Designing a nanobody against the iron donor protein CyaY

The target was the iron donor protein CyaY from Alphaproteobacteria.

Target sequence: MNNFKEAANKTLNQIFDMVEKNYEFLEVDFEDENLKIEKDEKVFIVSVHNPTSQIWLSSPISGAHHFELINNTNDWIGTRDKNLNLIKVLEMELGSLK

Starting nanobody, numbered sequentially along the chain: QVQLVESGGGLVQPGGSLRLSCAASRSLSDFELVGWYRQAPGKERESVASHLSDGTTYYADSVKGRFTISRDNAKNTVYLQMNSLKPEDTAVYYCTTVDKETFEESWGQGTQVTVSS

Computed backbone of the complex, before any changes:
């Protein structure tokens, strides 16, 4: 419960820092548990969804994804595809915009 | 830019039932989530029930087994069937949606449910 909220916000902060550091060509804005990453008209949204205890990703490339926290670590795994990891999906897709 | 209009609230005795409706001004297929929140006097809002685009439903523990969320895509309407109502279910109930692309939340004006003997 408190673990979810802390882990989700930590993860969004980590994503924010990653984008600022490694993807300087992207615009990033983080406000109120909602992270927006843009290049031109392509917009990614990463949002904390409290009612389901999930992180949601809206990707202009791959669509909507829902991730749940698995294990004691900060691993966020797709609820609809257990092979998807939130950070890896973002790295792959943001990397493709370089 | 969706309008949500709730109806079906009212006064009911403990153990009774009510069915809430929420008419949306747009197709329900536009939303990643449709759902219901409630807020009792002096309390924070709480999620009651959610219906995701993939058909998955979520319920607050306090209403599991008593409340059922459903939707009618042809009528752009979301329902909350509330059975075995208790005084602690007394609240204003809000219909909510989350946009598939932007994740923007939209809210109706609410409908009062009062459970009193």
């Amino acid at each position: 419960m408190n673990n979810f909220k802390e882990a989700a916000n930590k993860t969004l902060n980590q994503i924010f820092d990653m984008v600022e550091k490694n993807y300087e060509f992207l615009e990033v804005d983080f406000e109120d548990e909602n992270l927006k990453i843009e290049k031109d008209e392509k917009v990614f949204i990463v949002s904390v969804h409290n009612p389901t205890s999930q992180i949601w990703l809206s990707s202009p490339i791959s669509g909507a994804h829902h991730f749940e926290l698995i294990n004691n670590t900060n691993d966020w795994i797709g609820t609809r595809d257990k092979n998807l990891n939130l950070i890896k999906v973002l790295e792959m897709e943001l990397g493709s915009l370089k | 830019q969706v309008q949500l209009v709730e109806s079906g609230g009212g006064l009911v005795q403990p153990g009774g039932s009510l069915r809430l409706s929420c008419a949306a001004s747009r197709s329900l297929s536009d939303f990643e989530l449709v759902g219901w929140y409630r807020q009792a006097p002096g309390k924070e809002r709480e999620s009651v029930a959610s219906h995701l685009s993939d058909g998955t439903t979520y319920y607050a523990d306090s209403v599991k087994g008593r409340f059922t969320i459903s939707r009618d895509n042809a009528k752009n309407t979301v329902y909350l069937q509330m059975n075995s109502l208790k005084p602690e279910d007394t609240a204003v109930y809000y219909c909510t949606t989350v946009d598939k692309e932007t994740f923007e939340e939209s809210w109706g004006q609410g409908t009062q449910v009062t459970v009193s003997s």

All structures and binding changes here came from a computational model that judged predicted interfaces, and none was measured.

Trial 1. With F103L in CDR3, the predicted association of the binder with the target deteriorated. F103 had rested against the target's strand residues I45, W56, L57 and S58. Leucine is also hydrophobic but is smaller, and it may have filled that space less well in this design. The variant could not be placed with confidence, so the starting design remained the running best.

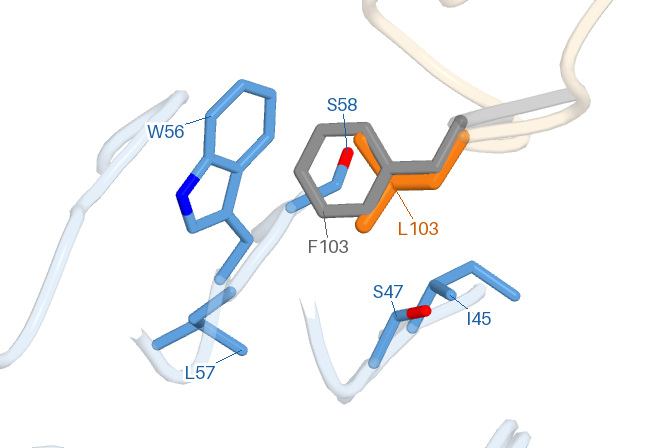
F103L beside target I45, S47, W56, L57 and S58, with the old side chain in gray, the new one in orange and the target's residues in blue. Only one of the repeated predictions is pictured each time, with dashes for its possible hydrogen bonds; some don't hold up in repeat predictions, and the text doesn't count them.

Trial 2. Carrying L33F in CDR1, the binder was predicted to bind far worse than the running best. L33 had lain against the target's W56, and the variant had no reliable docked position. Two aromatic rings can stack well when they have room, but the larger side chain probably crowded this spot.

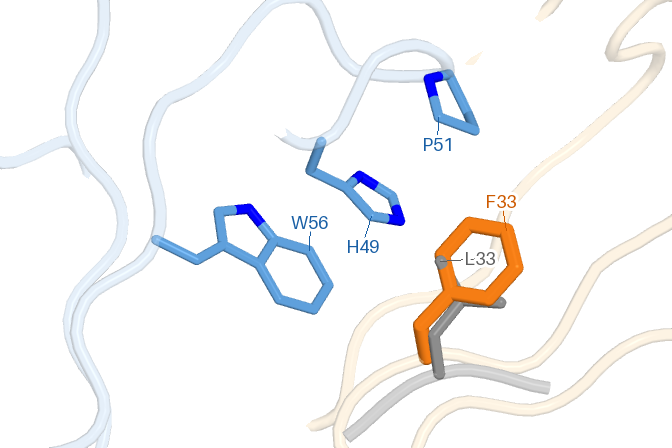
L33F near target H49, P51 and W56.

Trial 3. For Y58L in CDR2, the computed call was that binding went down. Y58 had touched the target's helical T52 and made a hydrogen bond to its Q54. A leucine side chain cannot form that bond and has a shorter reach, either of which could explain the loss. The variant's placement was uncertain.

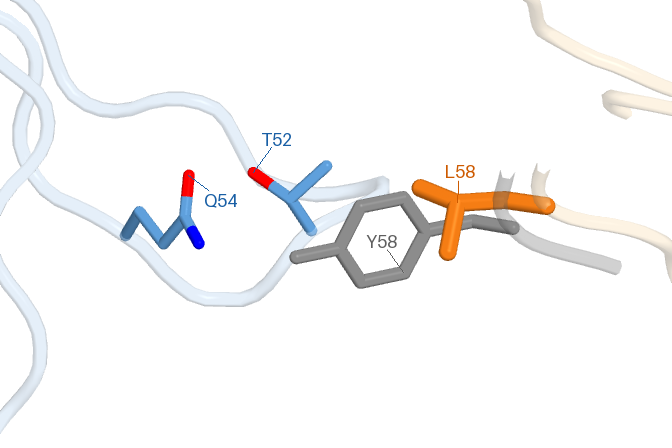
Y58L with target T52 and Q54.

Trial 4. With E101R in CDR3, the modelled association seemed to hold. Both glutamate and arginine made a hydrogen bond to the target's S58 through the backbone, which may be why reversing the side chain's charge mattered so little. With no gain, the edit was not kept.

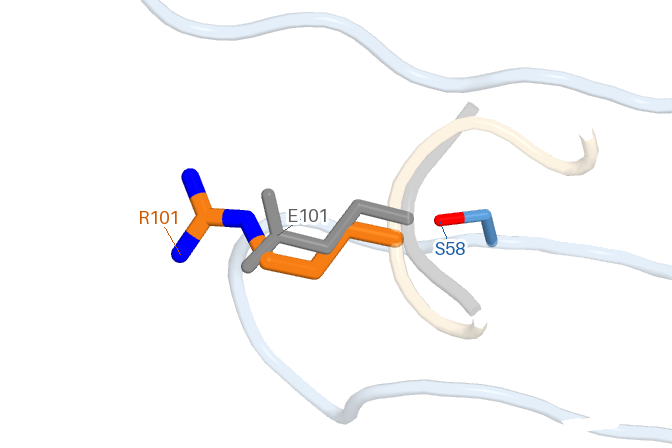
E101R next to target S58.

Trial 5. Carrying E32I in CDR1, the binder was expected to bind far worse than the running best. E32 had leaned on the target's W56 and H66, formed a hydrogen bond to H66 and made a salt bridge with the loop residue R80. Isoleucine offers a hydrophobic surface but neither polar interaction, a likely reason why no dependable complex emerged.

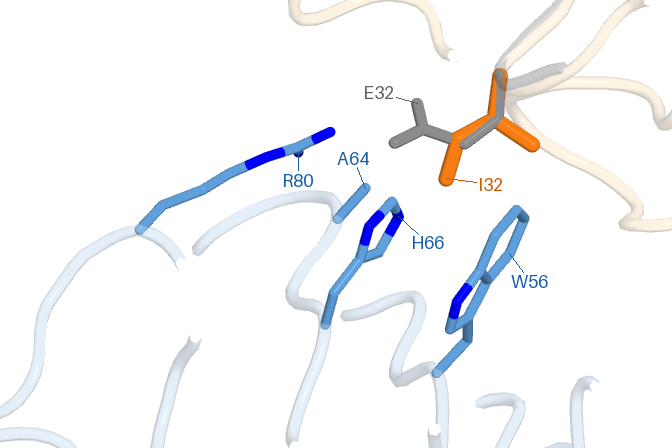
E32I overlaid on the earlier design's pose, among target W56, A64, H66 and R80.

Trial 6. The prediction for L52F in CDR2 was that binding fell. L52, like L33, had been in contact with the target's W56. The variant's orientation was unresolved, but a rigid ring may have fitted beside the tryptophan less easily than leucine did.

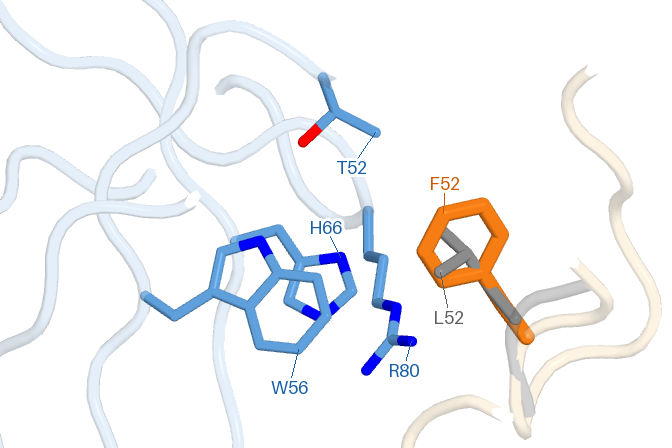
L52F with target T52, W56, H66 and R80.

Trial 7. With E32G, the predicted association deteriorated sharply, and the binder had no trustworthy placement. Glycine removed the side chain that had met the target's W56, H66 and R80, and it also tends to loosen a loop. Since a bulky residue and a minimal one both fared badly, the glutamate's own chemistry seemed to matter.

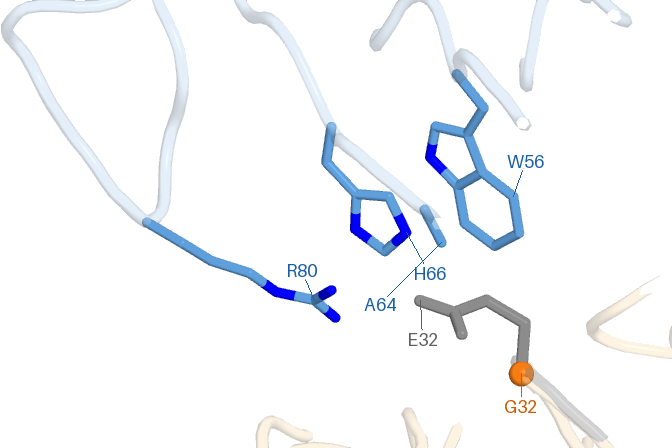
E32G superimposed on the earlier design's pose, near target W56, A64, H66 and R80.

Trial 8. Carrying L33A and F103L together, the binder was predicted to bind far better than the running best, and it took over that role. A33 still touched the target's W56. L103 kept the contacts with I45, W56 and S58, lost L57 and gained the target's S47. Elsewhere, the binder's framework Y37 now met the target's P51, and its L52 reached the target's T52.

F103L alone had been unfavorable in trial 1, so adding L33A made the difference in that background. Perhaps the smaller residue let the binder settle closer around W56. L33A was not tested alone, and both edits were carried forward.

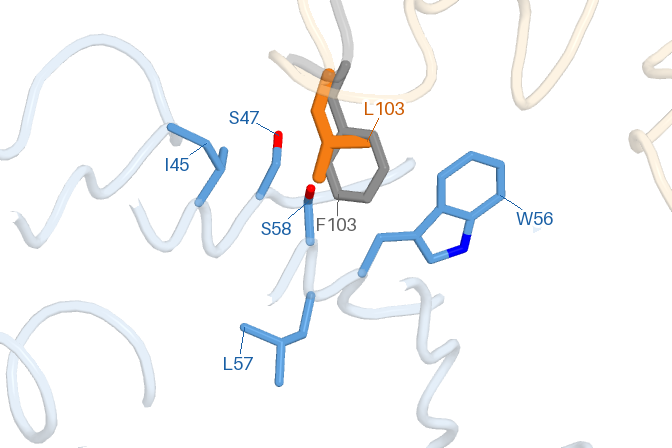
F103L against target I45, S47, W56, L57 and S58.

Trial 9. For E101L, the computed call was that binding went up, and this variant became the running best. The backbone hydrogen bond to the target's S58 persisted and no new contact appeared, so the contacts did not explain the gain. An uncharged side chain may be cheaper to bring near the interface than glutamate or arginine, though arginine had been tried in a different background.

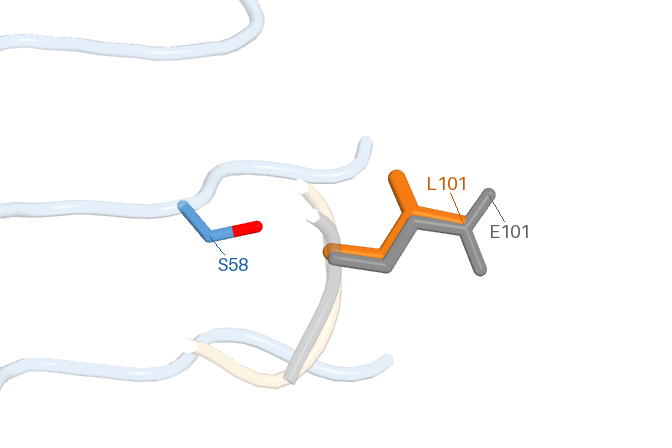
E101L beside target S58.

Trial 10. With T102F in CDR3, the modelled association stayed about level. T102 had only grazed the target's N34 and I45, whereas F102 lay against its V43 and I45. A ring suits such hydrophobic neighbors, yet the added contact brought no evident benefit, and threonine was retained.

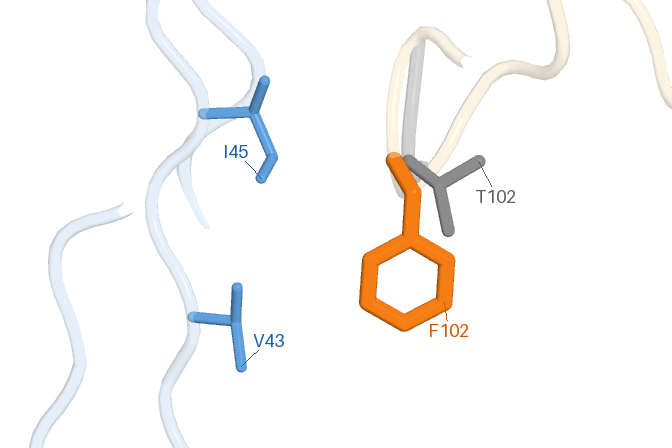
T102F with target V43 and I45.

Trial 11. Carrying L103I, the binder was expected to bind far worse than the running best. I103 still touched the target's I45, S47 and S58 but no longer reached W56. Isoleucine has the same atoms as leucine and branches closer to the backbone, so the loss pointed to side-chain shape and the contact with the tryptophan.

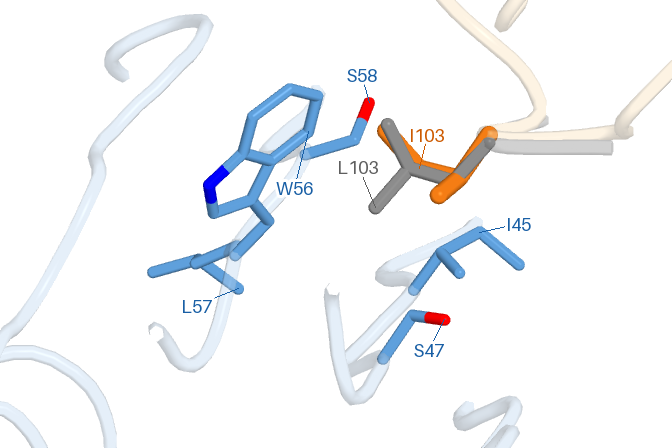
L103I among target I45, S47, W56, L57 and S58.

Trial 12. The prediction for D54L in CDR2 together with L103F was that binding dropped steeply. D54 had formed a salt bridge with the target's R80, which leucine cannot do. Restoring phenylalanine also enlarged the side chain that had sat against the target's I45, S47, W56 and S58. The complex was too uncertain to interpret, and the loss could not be assigned to either edit.

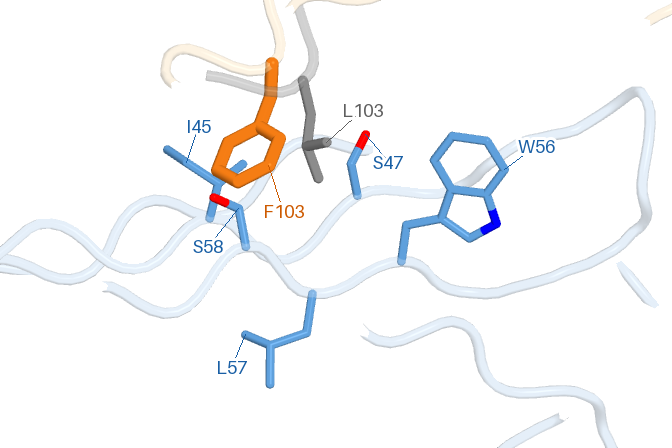
L103F laid onto the earlier design's pose, with target I45, S47, W56, L57 and S58.

Trial 13. With E32R and L101S, the predicted association deteriorated greatly, leaving no credible binding arrangement. Arginine put a positive charge where glutamate had paired with the target's R80 and H66, which would invite repulsion. Serine could in principle have kept the backbone bond to the target's S58. The earlier trials made E32R the likelier cause, but the edits were not separated.

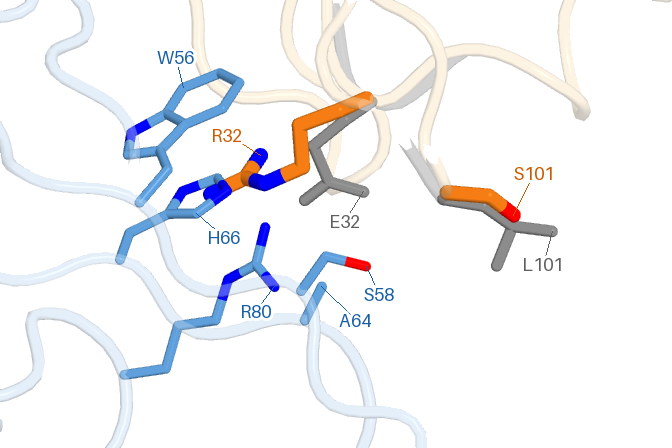
E32R and L101S overlaid on the earlier design's pose, near target W56, S58, A64, H66 and R80.

Trial 14. Carrying E32Y, the binder was predicted to bind far worse than the running best and could not be docked reliably. Tyrosine can form hydrogen bonds and might lie against the target's W56 or H66, but it is bulky and offers no negative charge to R80. Polarity alone did not appear to be enough here.

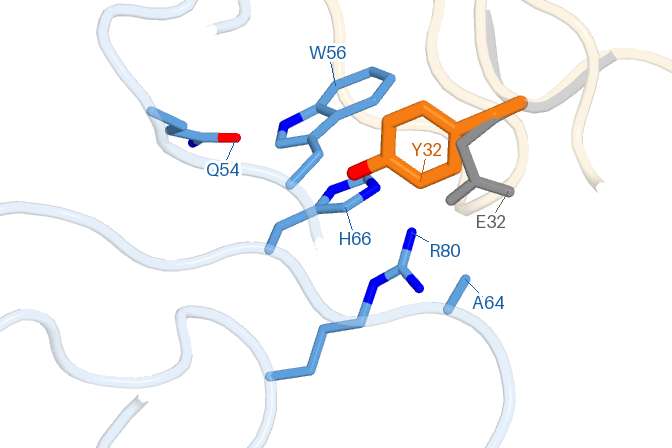
E32Y superimposed on the earlier design's pose, with target Q54, W56, A64, H66 and R80.

Trial 15. For A33Q, the computed call was that binding went far down. Q33 kept alanine's contact with the target's W56 and even added a hydrogen bond to its H49. That bond apparently did not repay the cost of fitting a longer, polar side chain into a tight space. This agreed with the preference for a small residue suggested by trials 2 and 8.

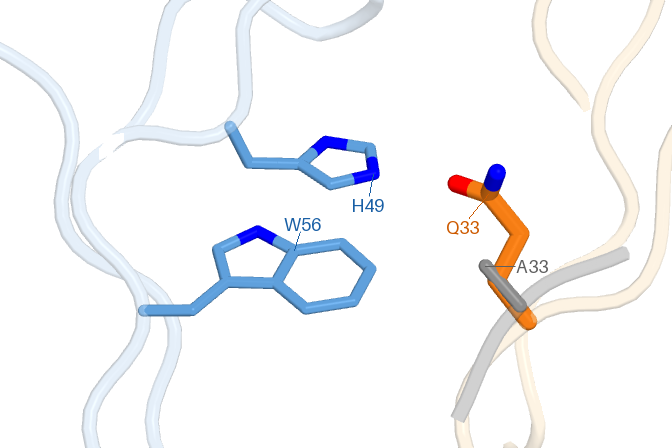
A33Q between target H49 and W56.

Trial 16. With E32M and A33E, the modelled association deteriorated markedly, and the binder's position was left in doubt. Methionine lacked the carboxylate that had engaged the target's H66 and R80, while glutamate brought bulk and charge to alanine's place against W56. Moving the acid along by one residue did not substitute for E32, although either edit could have caused the loss.

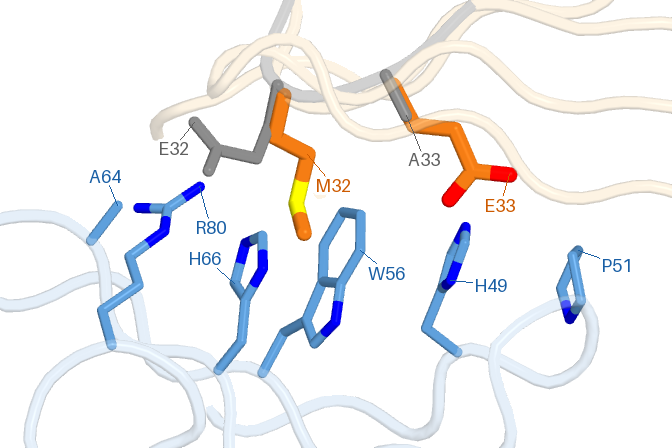
E32M and A33E laid onto the earlier design's pose, among target H49, P51, W56, A64, H66 and R80.

Trial 17. Carrying L103V, the binder was expected to bind far worse than the running best. V103 touched only the target's I45, having lost S47, W56 and S58. Valine branches near the backbone as isoleucine does and is shorter still, so it probably could not span this patch.

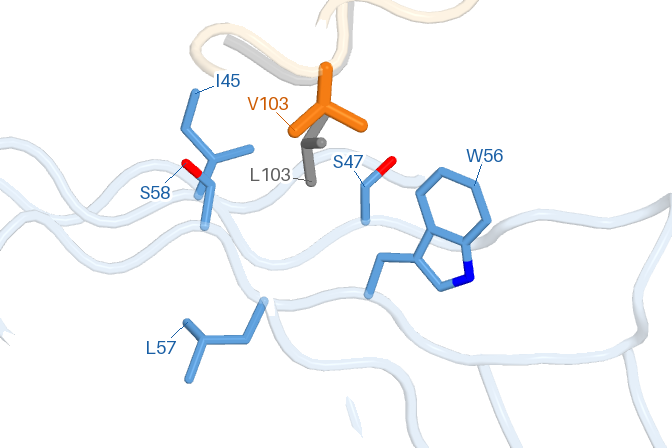
L103V with target I45, S47, W56, L57 and S58.

The best design overall was the one from trial 9, carrying L33A, E101L and F103L. It had a confidently modelled interface and was predicted to bind far better than the starting nanobody.

Final sequence: QVQLVESGGGLVQPGGSLRLSCAASRSLSDFEAVGWYRQAPGKERESVASHLSDGTTYYADSVKGRFTISRDNAKNTVYLQMNSLKPEDTAVYYCTTVDKLTLEESWGQGTQVTVSS

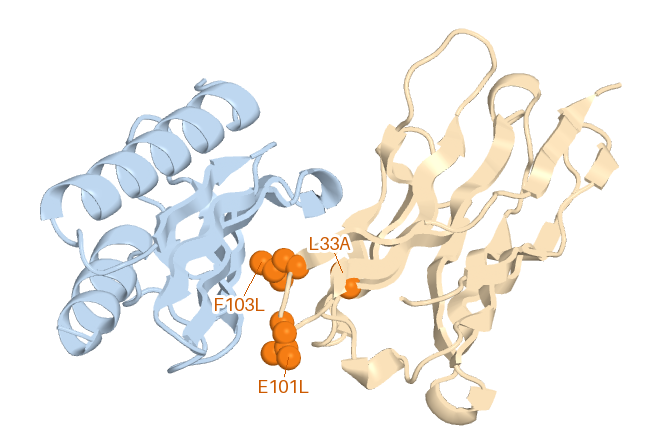
The whole final complex, with the target in pale blue, the binder in pale orange and the side chains that differ from the start as orange spheres.

The predictions favored a binder that fitted closely around the target's W56, which in the final model was met by the binder's E32, A33, L52, V98 and L103. Position 33 did best with a small side chain, and larger ones fared poorly whether aromatic or polar. With alanine there, position 103 favored leucine, which reached across the target's I45, S47, W56 and S58 as isoleucine and valine did not. Position 52 preferred leucine to phenylalanine.

Beside this core, the predictions favored acidic residues facing the target's R80. Every variant that replaced the binder's E32, which also bonded to the target's H66, did far worse. The binder's D54 made a salt bridge with R80 too, though its value was never isolated. Tyrosine was preferred to leucine at binder position 58, next to the target's T52 and Q54, while the framework residues Y37 and S47 rested on the target's P51.

In CDR3, K100 and L101 made backbone hydrogen bonds to the target's S58. Leucine was the best residue tried at 101, and a ring at 102 added nothing clear. Overall, the predictions favored keeping E32, avoiding extra bulk at 33 and 52, and avoiding branching near the backbone at 103.